Fitting a nanobody to a Microviridae nonstructural protein

The site on this nonstructural protein, from an unclassified Microviridae virus, poses a mixed chemical problem. Oily side chains lie beside charged ones and exposed backbone, so a binder must cover the greasy surface without leaving polar groups stranded. Nothing here is assayed: all structures and effects on binding are a model's predictions.

Target sequence: MLSKLFGIYDSKVGAWLQPFYSQSVGSAERAIERLVADPEHNFCQYASDFTLFELGSFDDATGLHSMLSTPHSLGLFVNYKRRNLEETAVSRVSG

Starting nanobody: EVQLVESGGGVVQPGGSLRLSCVASRITVSENIMAWYRQTPGNQRDWLATIMPIGGPYYADSVKGRFTVSRDNAKNTVYLQMNSLRPEDTALYYCRDLNDGYWGQGTLVTVSS

This is the structural model for those sequences.
């Protein structure tokens, strides 16, 4: 089975946080949405400082990672915060 | 329904250590984003640590190097290991399931000389 490896870059510190795995880009993006949905969480409070990247994949049949030659940006955490706000606004209007 | 039950709080001297536990029911901690927070009376909750299903963890600057979040999937439990405790760490500590937003009831930690 192939898992994807993701990184979080903190532009204020100039460093990468510990990476995480997810089954897909979509599931990783949903994880970020959860992290930035909590107003008390630092990822929400400082969402402009963090960028989600795809880094590579892992194959559990071979035990090998396949790394991208360059990290692929999936956007700033603040972009995932706006997706939550847009969903909330639509919900209130339609209600 | 989902329940998160924290335990392991108590009174400890400055420089001491405690391990908090958060036992979950009706969710699987290995599949969810889990986090620890703390709150003092009259103040907002402060985020402390987050653990991803696979990977992370992530820490607030105020606790980095002193606190470690972990889990035991067989016990469906999330832990917060707190070392080098200071009087300012005195608070009510909560775990939270970030996927669904559930909170525990909290466990009190008092650090006093």
């Amino acid at each position: 089975m192939l898992s994807k490896l993701f990184g979080i870059y903190d532009s204020k510190v100039g460093a990468w946080l510990q990476p995480f795995y997810s089954q897909s880009v979509g599931s990783a993006e949903r994880a970020i949405e959860r992290l930035v949905a909590d107003p008390e969480h630092n990822f929400c409070q400082y969402a402009s400082d963090f960028t989600l990247f795809e880094l590579g994949s892992f194959d559990d049949a071979t035990g090998l990672h396949s790394m991208l030659s360059t990290p692929h940006s999936l956007g700033l955490f603040v972009n995932y915060k706006r997706r939550n706000l847009e969903e909330t606004a639509v919900s209130r209007v339609s209600g | 329904e989902v329940q998160l039950v924290e335990s392991g709080g108590g009174v400890v001297q400055p420089g001491g250590s405690l391990r908090l536990s958060c036992v979950a029911s009706r969710i699987t901690v290995s599949e969810n984003i889990m986090a620890w927070y703390r709150q003092t009376p009259g103040n907002q909750r402060d985020w402390l640590a987050t653990i991803m299903p696979i990977g992370g963890p992530y820490y607030a600057d105020s606790v980095k190097g002193r606190f470690t979040v972990s889990r035991d999937n067989a016990k469906n439990t999330v832990y917060l290991q707190m070392n080098s405790l200071r009087p300012e760490d005195t608070a009510l500590y909560y775990c939270r399931d970030l996927n669904d937003g559930y909170w525990g009831q909290g466990t009190l930690v008092t650090v006093s000389s």

Numbering is sequential along each chain and follows no antibody scheme. Every replacement is in the binder, and each trial is built on and compared with the current lead, initially the starting design.

1. Q: Binder Y58, in CDR2, rests against target I8, L17, Q18 and F43 and hydrogen-bonds to the Q18 backbone. Does Y58M undermine what the current lead does well? A: Yes, it is predicted to undermine it badly. Methionine still reaches I8, L17 and F43 but loses Q18. The patch probably needs a broad ring with a hydrogen-bond donor, and methionine offers neither.

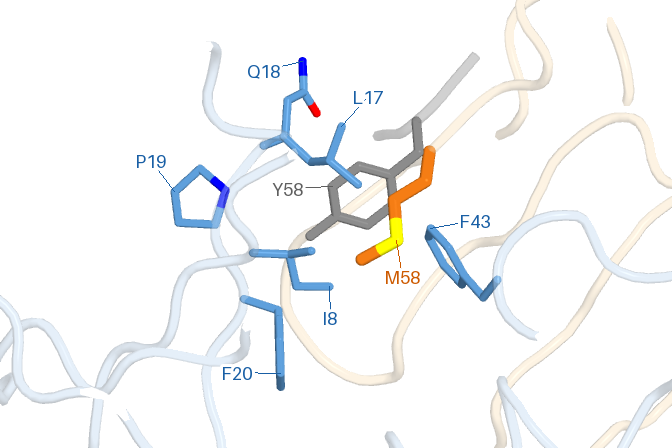
Y58M among target I8, L17, Q18 and F43, with the old side chain gray, the new one orange and target residues blue. These views use one predicted model apiece and draw its polar contacts as dashes; some don't hold up in repeat predictions, and the text doesn't count them.

2. Q: G55, in CDR2, only grazes target P19 and F20. Is G55T likely to reinforce the interaction? A: No, it likely weakens it severely. The model finds no reliable placement for the binder. Glycine allows backbone angles that branched threonine resists, so this turn may depend on it.

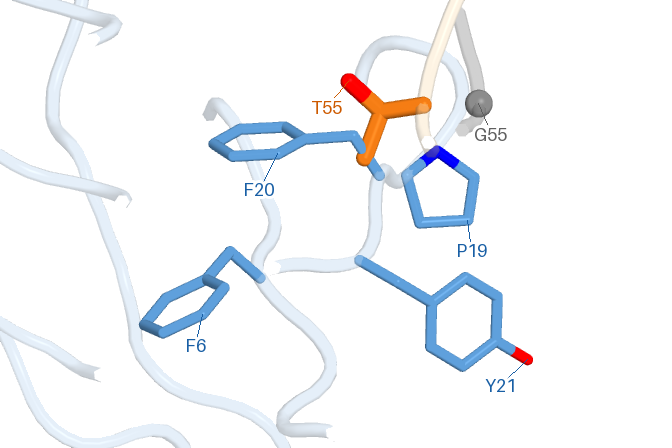
G55T, overlaid on the earlier design's pose, near target P19 and F20.

3. Q: Y58 contacts target I8, L17, Q18 and F43. How does Y58W change binding? A: It boosts predicted binding and becomes the current lead. Tryptophan keeps those contacts and the Q18 backbone hydrogen bond while adding target F20 and L35. Its larger ring presumably fills the hydrophobic patch better without giving up a donor. Binder R45 also gains a salt bridge to target E40.

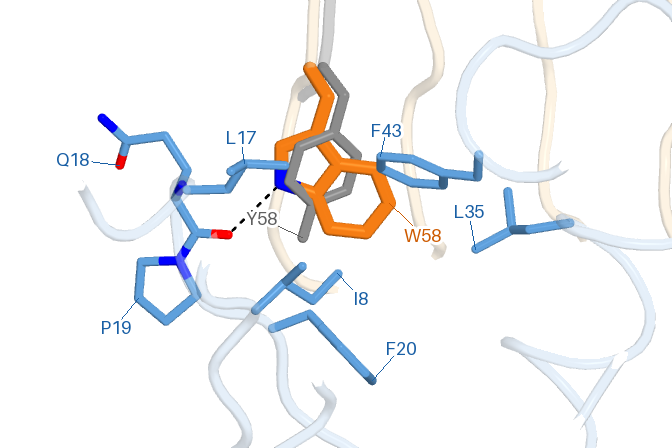
Y58W with target I8, L17, Q18, F20, L35 and F43.

4. Q: G55 skims target P19 and F20, G56 bonds backbone to backbone with P19, and D100, in CDR3, has no lasting contact. What is the outcome of G55K/G56Q/D100P? A: A large predicted reduction. The variant has no dependable pose. Losing the glycines could distort CDR2, though proline could also disturb CDR3.

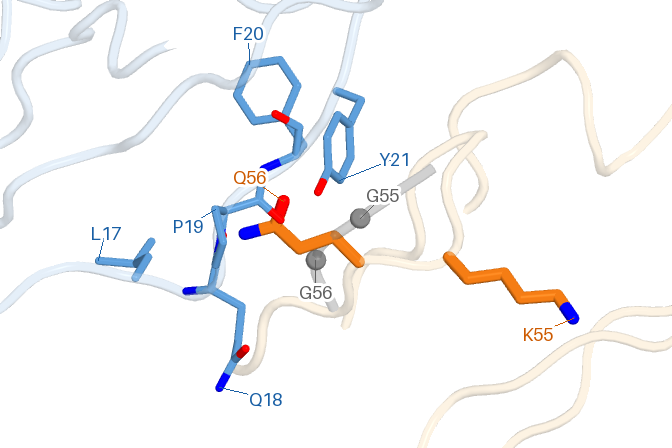
G55K and G56Q, overlaid on the earlier pose, beside target Q18, P19 and F20.

5. Q: N99, in CDR3, leans on target R34. After N99D, does the binder hold more or less avidly? A: Less avidly, the model suggests. Although an acid beside arginine looks attractive, D99 hardly meets R34, and the salt bridge from binder R45 to target E40 disappears. Opposite charges apparently need suitable geometry as well as proximity.

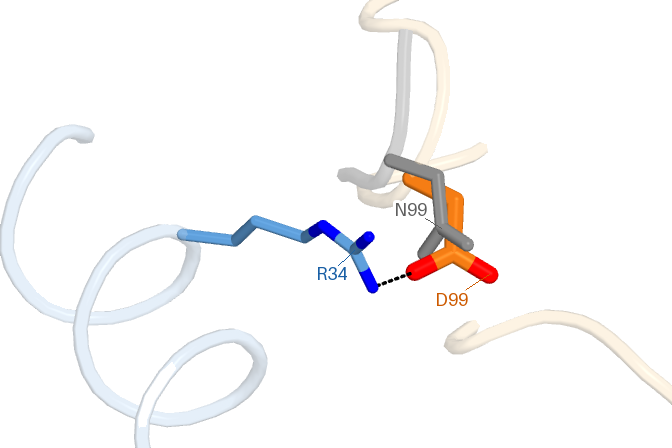
N99D beside target R34.

6. Q: Is N99L, at that same contact with target R34, deleterious? A: Yes, it is predicted to be strongly deleterious. L99 makes a backbone hydrogen bond to R34, but binder I33 loses its contact with that arginine. With aspartate also faring worse, a neutral, polar side chain may suit this spot, though the contacts do not explain so large a drop.

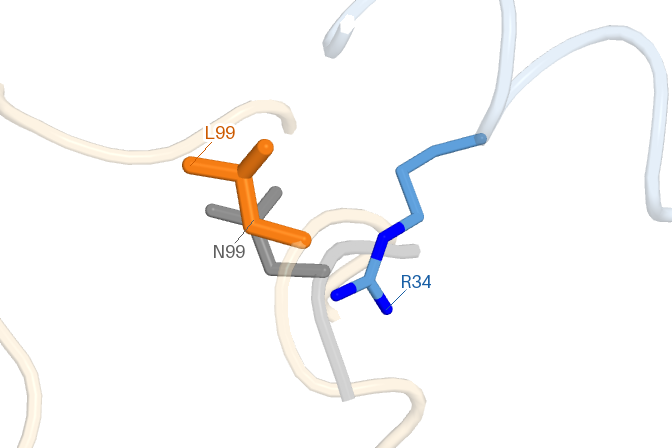
N99L beside target R34.

7. Q: P57, in CDR2, just brushes target Q18. Does P57L undermine the current lead's strengths? A: No, it is predicted to build on them, and it takes over as the current lead. The backbones of binder L57 and G56 both gain hydrogen bonds to Q18. Replacing proline frees a backbone NH and relaxes the chain, which plausibly lets the loop settle against the target.

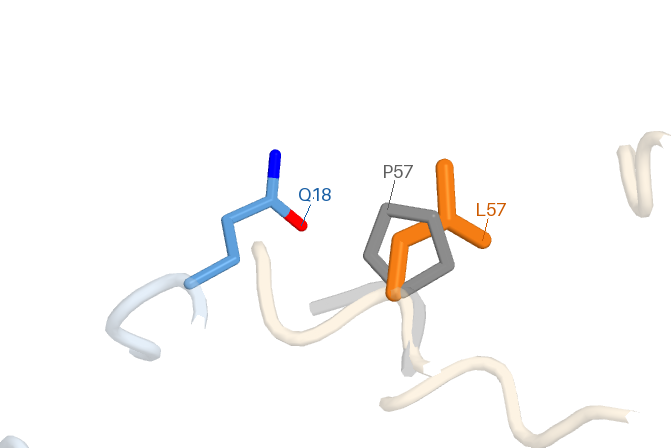
P57L next to target Q18.

8. Q: T50, in CDR2, hydrogen-bonds to target H41, W58 covers the hydrophobic patch, and L98, in CDR3, touches target D38. Is T50Q/W58S/L98I likely to reinforce the interaction? A: No, it likely erodes it sharply. Q50 retains the H41 bond and I98 moves to target R34, but S58 scarcely reaches L17 and F43. Binder I33 and Y37 also lose packing against R34 and D38, respectively. The missing ring is the leading suspect, although it is not tested alone here.

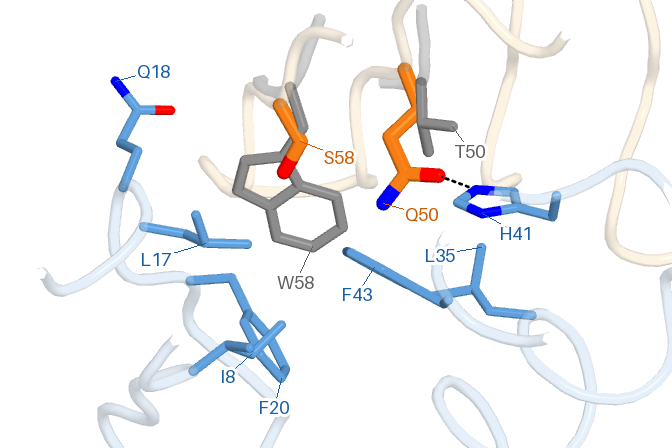
W58S and T50Q with target L17, F20, H41 and F43.

9. Q: I54, in CDR2, lies against target Y21 and pairs with its backbone. In CDR3, R96 forms a salt bridge with target D38, which L98 also touches. How does I54Y/R96N/L98I change binding? A: It greatly erodes predicted binding. No trustworthy arrangement emerges. Removing the charge that complements D38 may contribute, but the three effects cannot be separated.

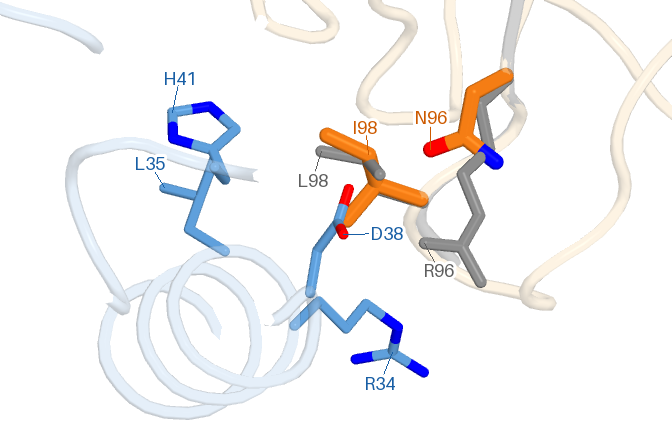
R96N and L98I, overlaid on the earlier pose, near target R34, L35 and D38.

10. Q: I54 meets target Y21, L98 meets target D38, and G101, in CDR3, has no persistent partner. What is the outcome of I54M/L98V/G101K? A: A predicted improvement, and the current lead now carries all three. M54 preserves the Y21 contacts, V98 sits against target R34 and L35, and K101 stays unengaged. Binder Y37 trades packing on target D38 for H41, while I33 loses R34. Valine may be better placed beside oily L35 than leucine is beside an acid, but no single replacement can claim the gain.

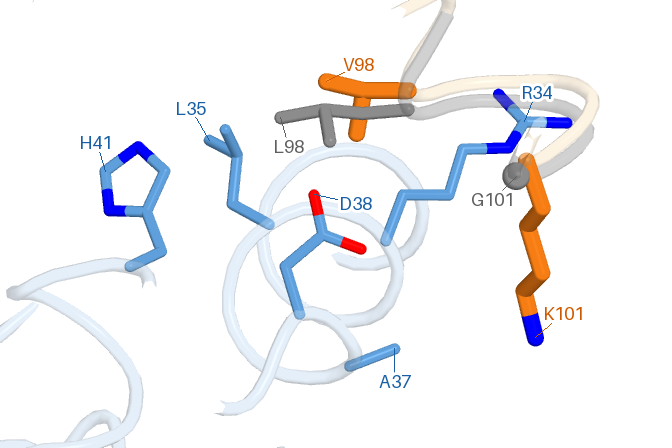
L98V and G101K, with target R34, L35 and D38.

11. Q: R96 forms a salt bridge with target D38. After R96G, is binding more or less avid? A: Less avid, by prediction. Glycine makes no stable contact, and binder Y37 slips off target H41. This single replacement supports the inference that pairing D38 with a positive charge helps.

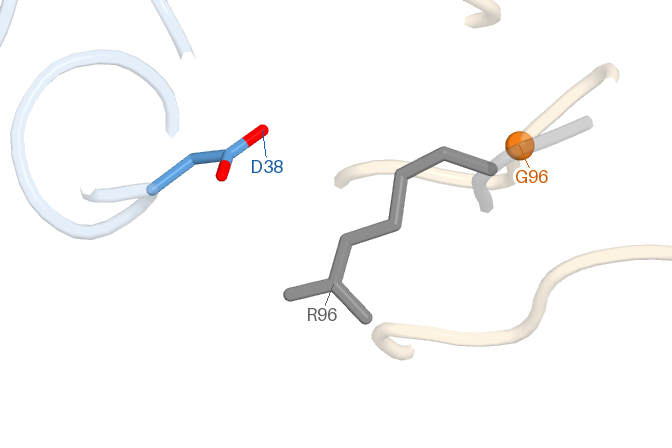
R96G opposite target D38.

12. Q: L57 engages target Q18, W58 spans the hydrophobic patch, and N99 touches target R34. Is L57P/W58Y/N99D deleterious? A: Yes, heavily so in the model. Position 58 loses target F20 and L35, and the backbone bonds from positions 56 and 57 to Q18 vanish. D99 gains a backbone bond to R34, and other packing shifts. Reversing two earlier gains while adding a previously unfavorable replacement plausibly explains the fall.

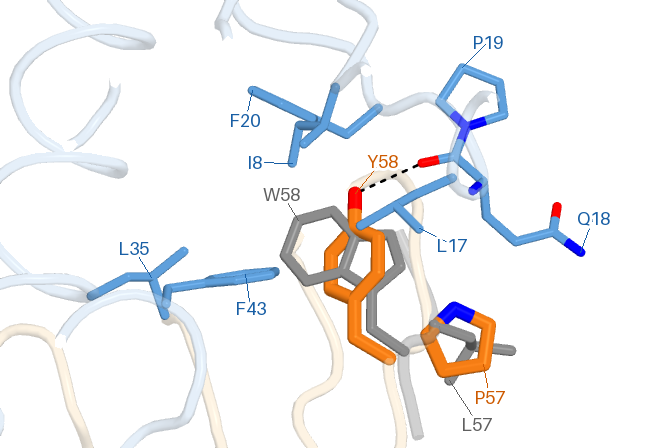
W58Y and L57P with target Q18, F20, L35 and F43.

13. Q: I33, in CDR1, contacts target A31 and L35, G55 lightly touches target Q18 to F20, and the G56 backbone bonds to Q18 and P19. Does I33L/G55S/G56D undermine the current lead? A: Yes, it is expected to undermine it severely. The binder's position becomes uncertain. Even small serine may not substitute for glycine in this turn, though the other replacements could be responsible.

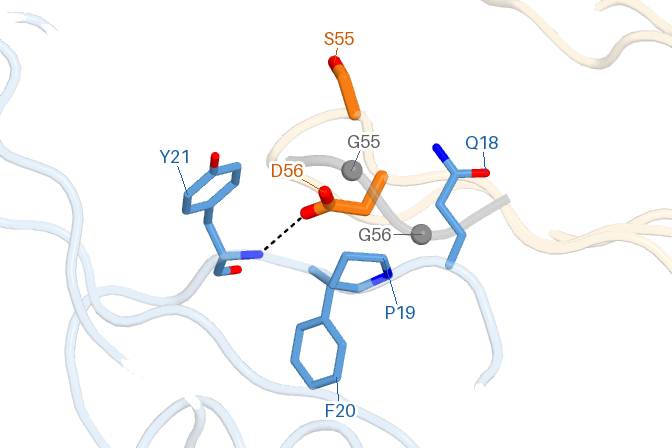
G55S and G56D beside target Q18, P19, F20 and Y21.

14. Q: L57 rests on target Q18 and bonds to it through the binder backbone. Is L57W likely to reinforce the interaction? A: No, it likely weakens it greatly. W57 still touches and hydrogen-bonds to Q18, and binder M54 picks up target S22. However, M54 loses its backbone pairing with Y21, G56 its bond to Q18, and Y37 its contact with H41. The bulky ring seems to push the loop out of alignment.

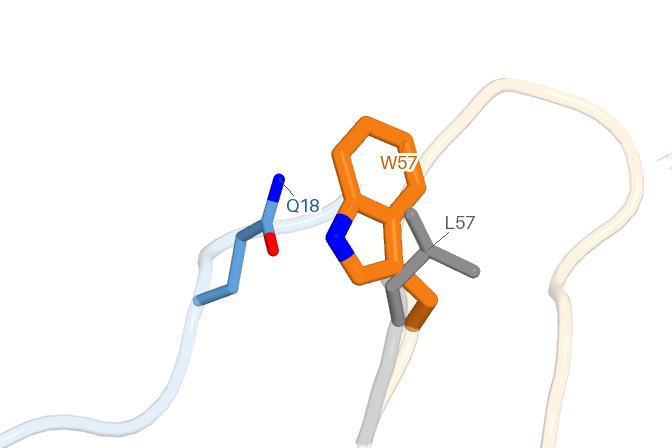
L57W next to target Q18.

15. Q: G55 and G56 follow target Q18 to F20, and N99 lies against target R34. How does G55D/G56Y/N99W change binding? A: It erodes predicted binding drastically. The model cannot place the binder with confidence. Every variant lacking G55 behaves this way, which points to the turn again, although G56 is never replaced alone and W99 may add to the loss.

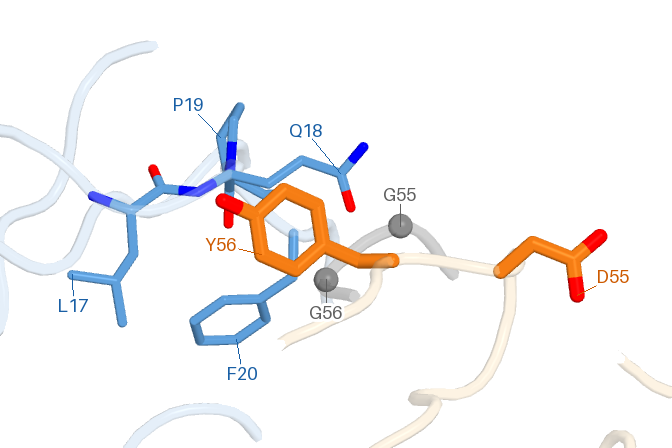
G55D and G56Y, overlaid on the earlier pose, near target Q18, P19 and F20.

16. Q: L57 engages target Q18, V98 touches target R34 and L35, and N99 also meets R34. What is the outcome of L57F/V98A/N99F? A: A predicted reduction. F57 and F99 keep their predecessors' contacts, but A98 makes none that last, and binder Y37 loses target H41. Alanine may be too short, though the phenylalanines could share the cost.

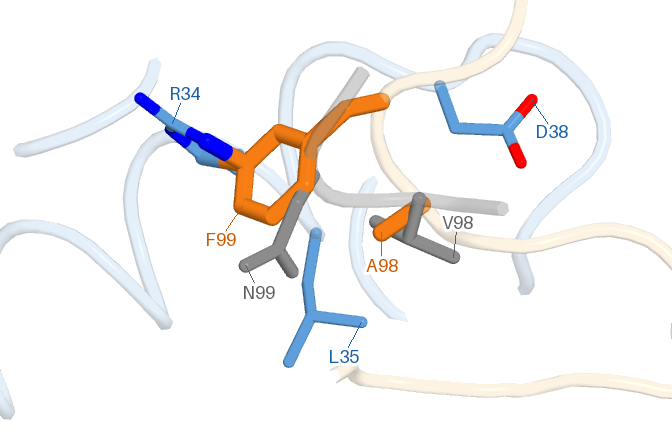
V98A and N99F near target R34, L35 and D38.

The best design overall comes from trial 10 and carries I54M/P57L/Y58W/L98V/G101K. Its modelled interface is confident, and its predicted binding is far better than the starting design's.

Final nanobody: EVQLVESGGGVVQPGGSLRLSCVASRITVSENIMAWYRQTPGNQRDWLATIMPMGGLWYADSVKGRFTVSRDNAKNTVYLQMNSLRPEDTALYYCRDVNDKYWGQGTLVTVSS

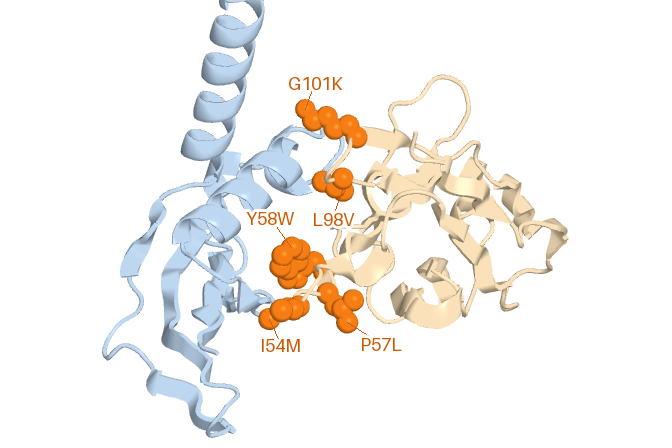
The whole final complex, with the target pale blue, the binder pale orange and side chains that differ from the start as orange spheres.

The predictions favor tryptophan at binder position 58, covering target I8, L17, F20, L35 and F43 while hydrogen-bonding to the Q18 backbone. They favor a CDR2 whose backbone can follow target Q18 to Y21, with glycine at 55, probably glycine at 56, and leucine at 57. In CDR3, they favor arginine at 96 for target D38 and asparagine at 99 beside R34. Methionine at 54 and valine at 98 suit the model, but are supported only together with K101. Binder Y37, W47 and T50 supply hydrogen bonds to target D38 and H41, and I33 covers A31 and L35, though none is tested alone. The predictions argue against shrinking position 58, adding side chains to the glycine turn, placing proline or tryptophan at 57, removing the charge at 96, and putting aspartate or leucine at 99.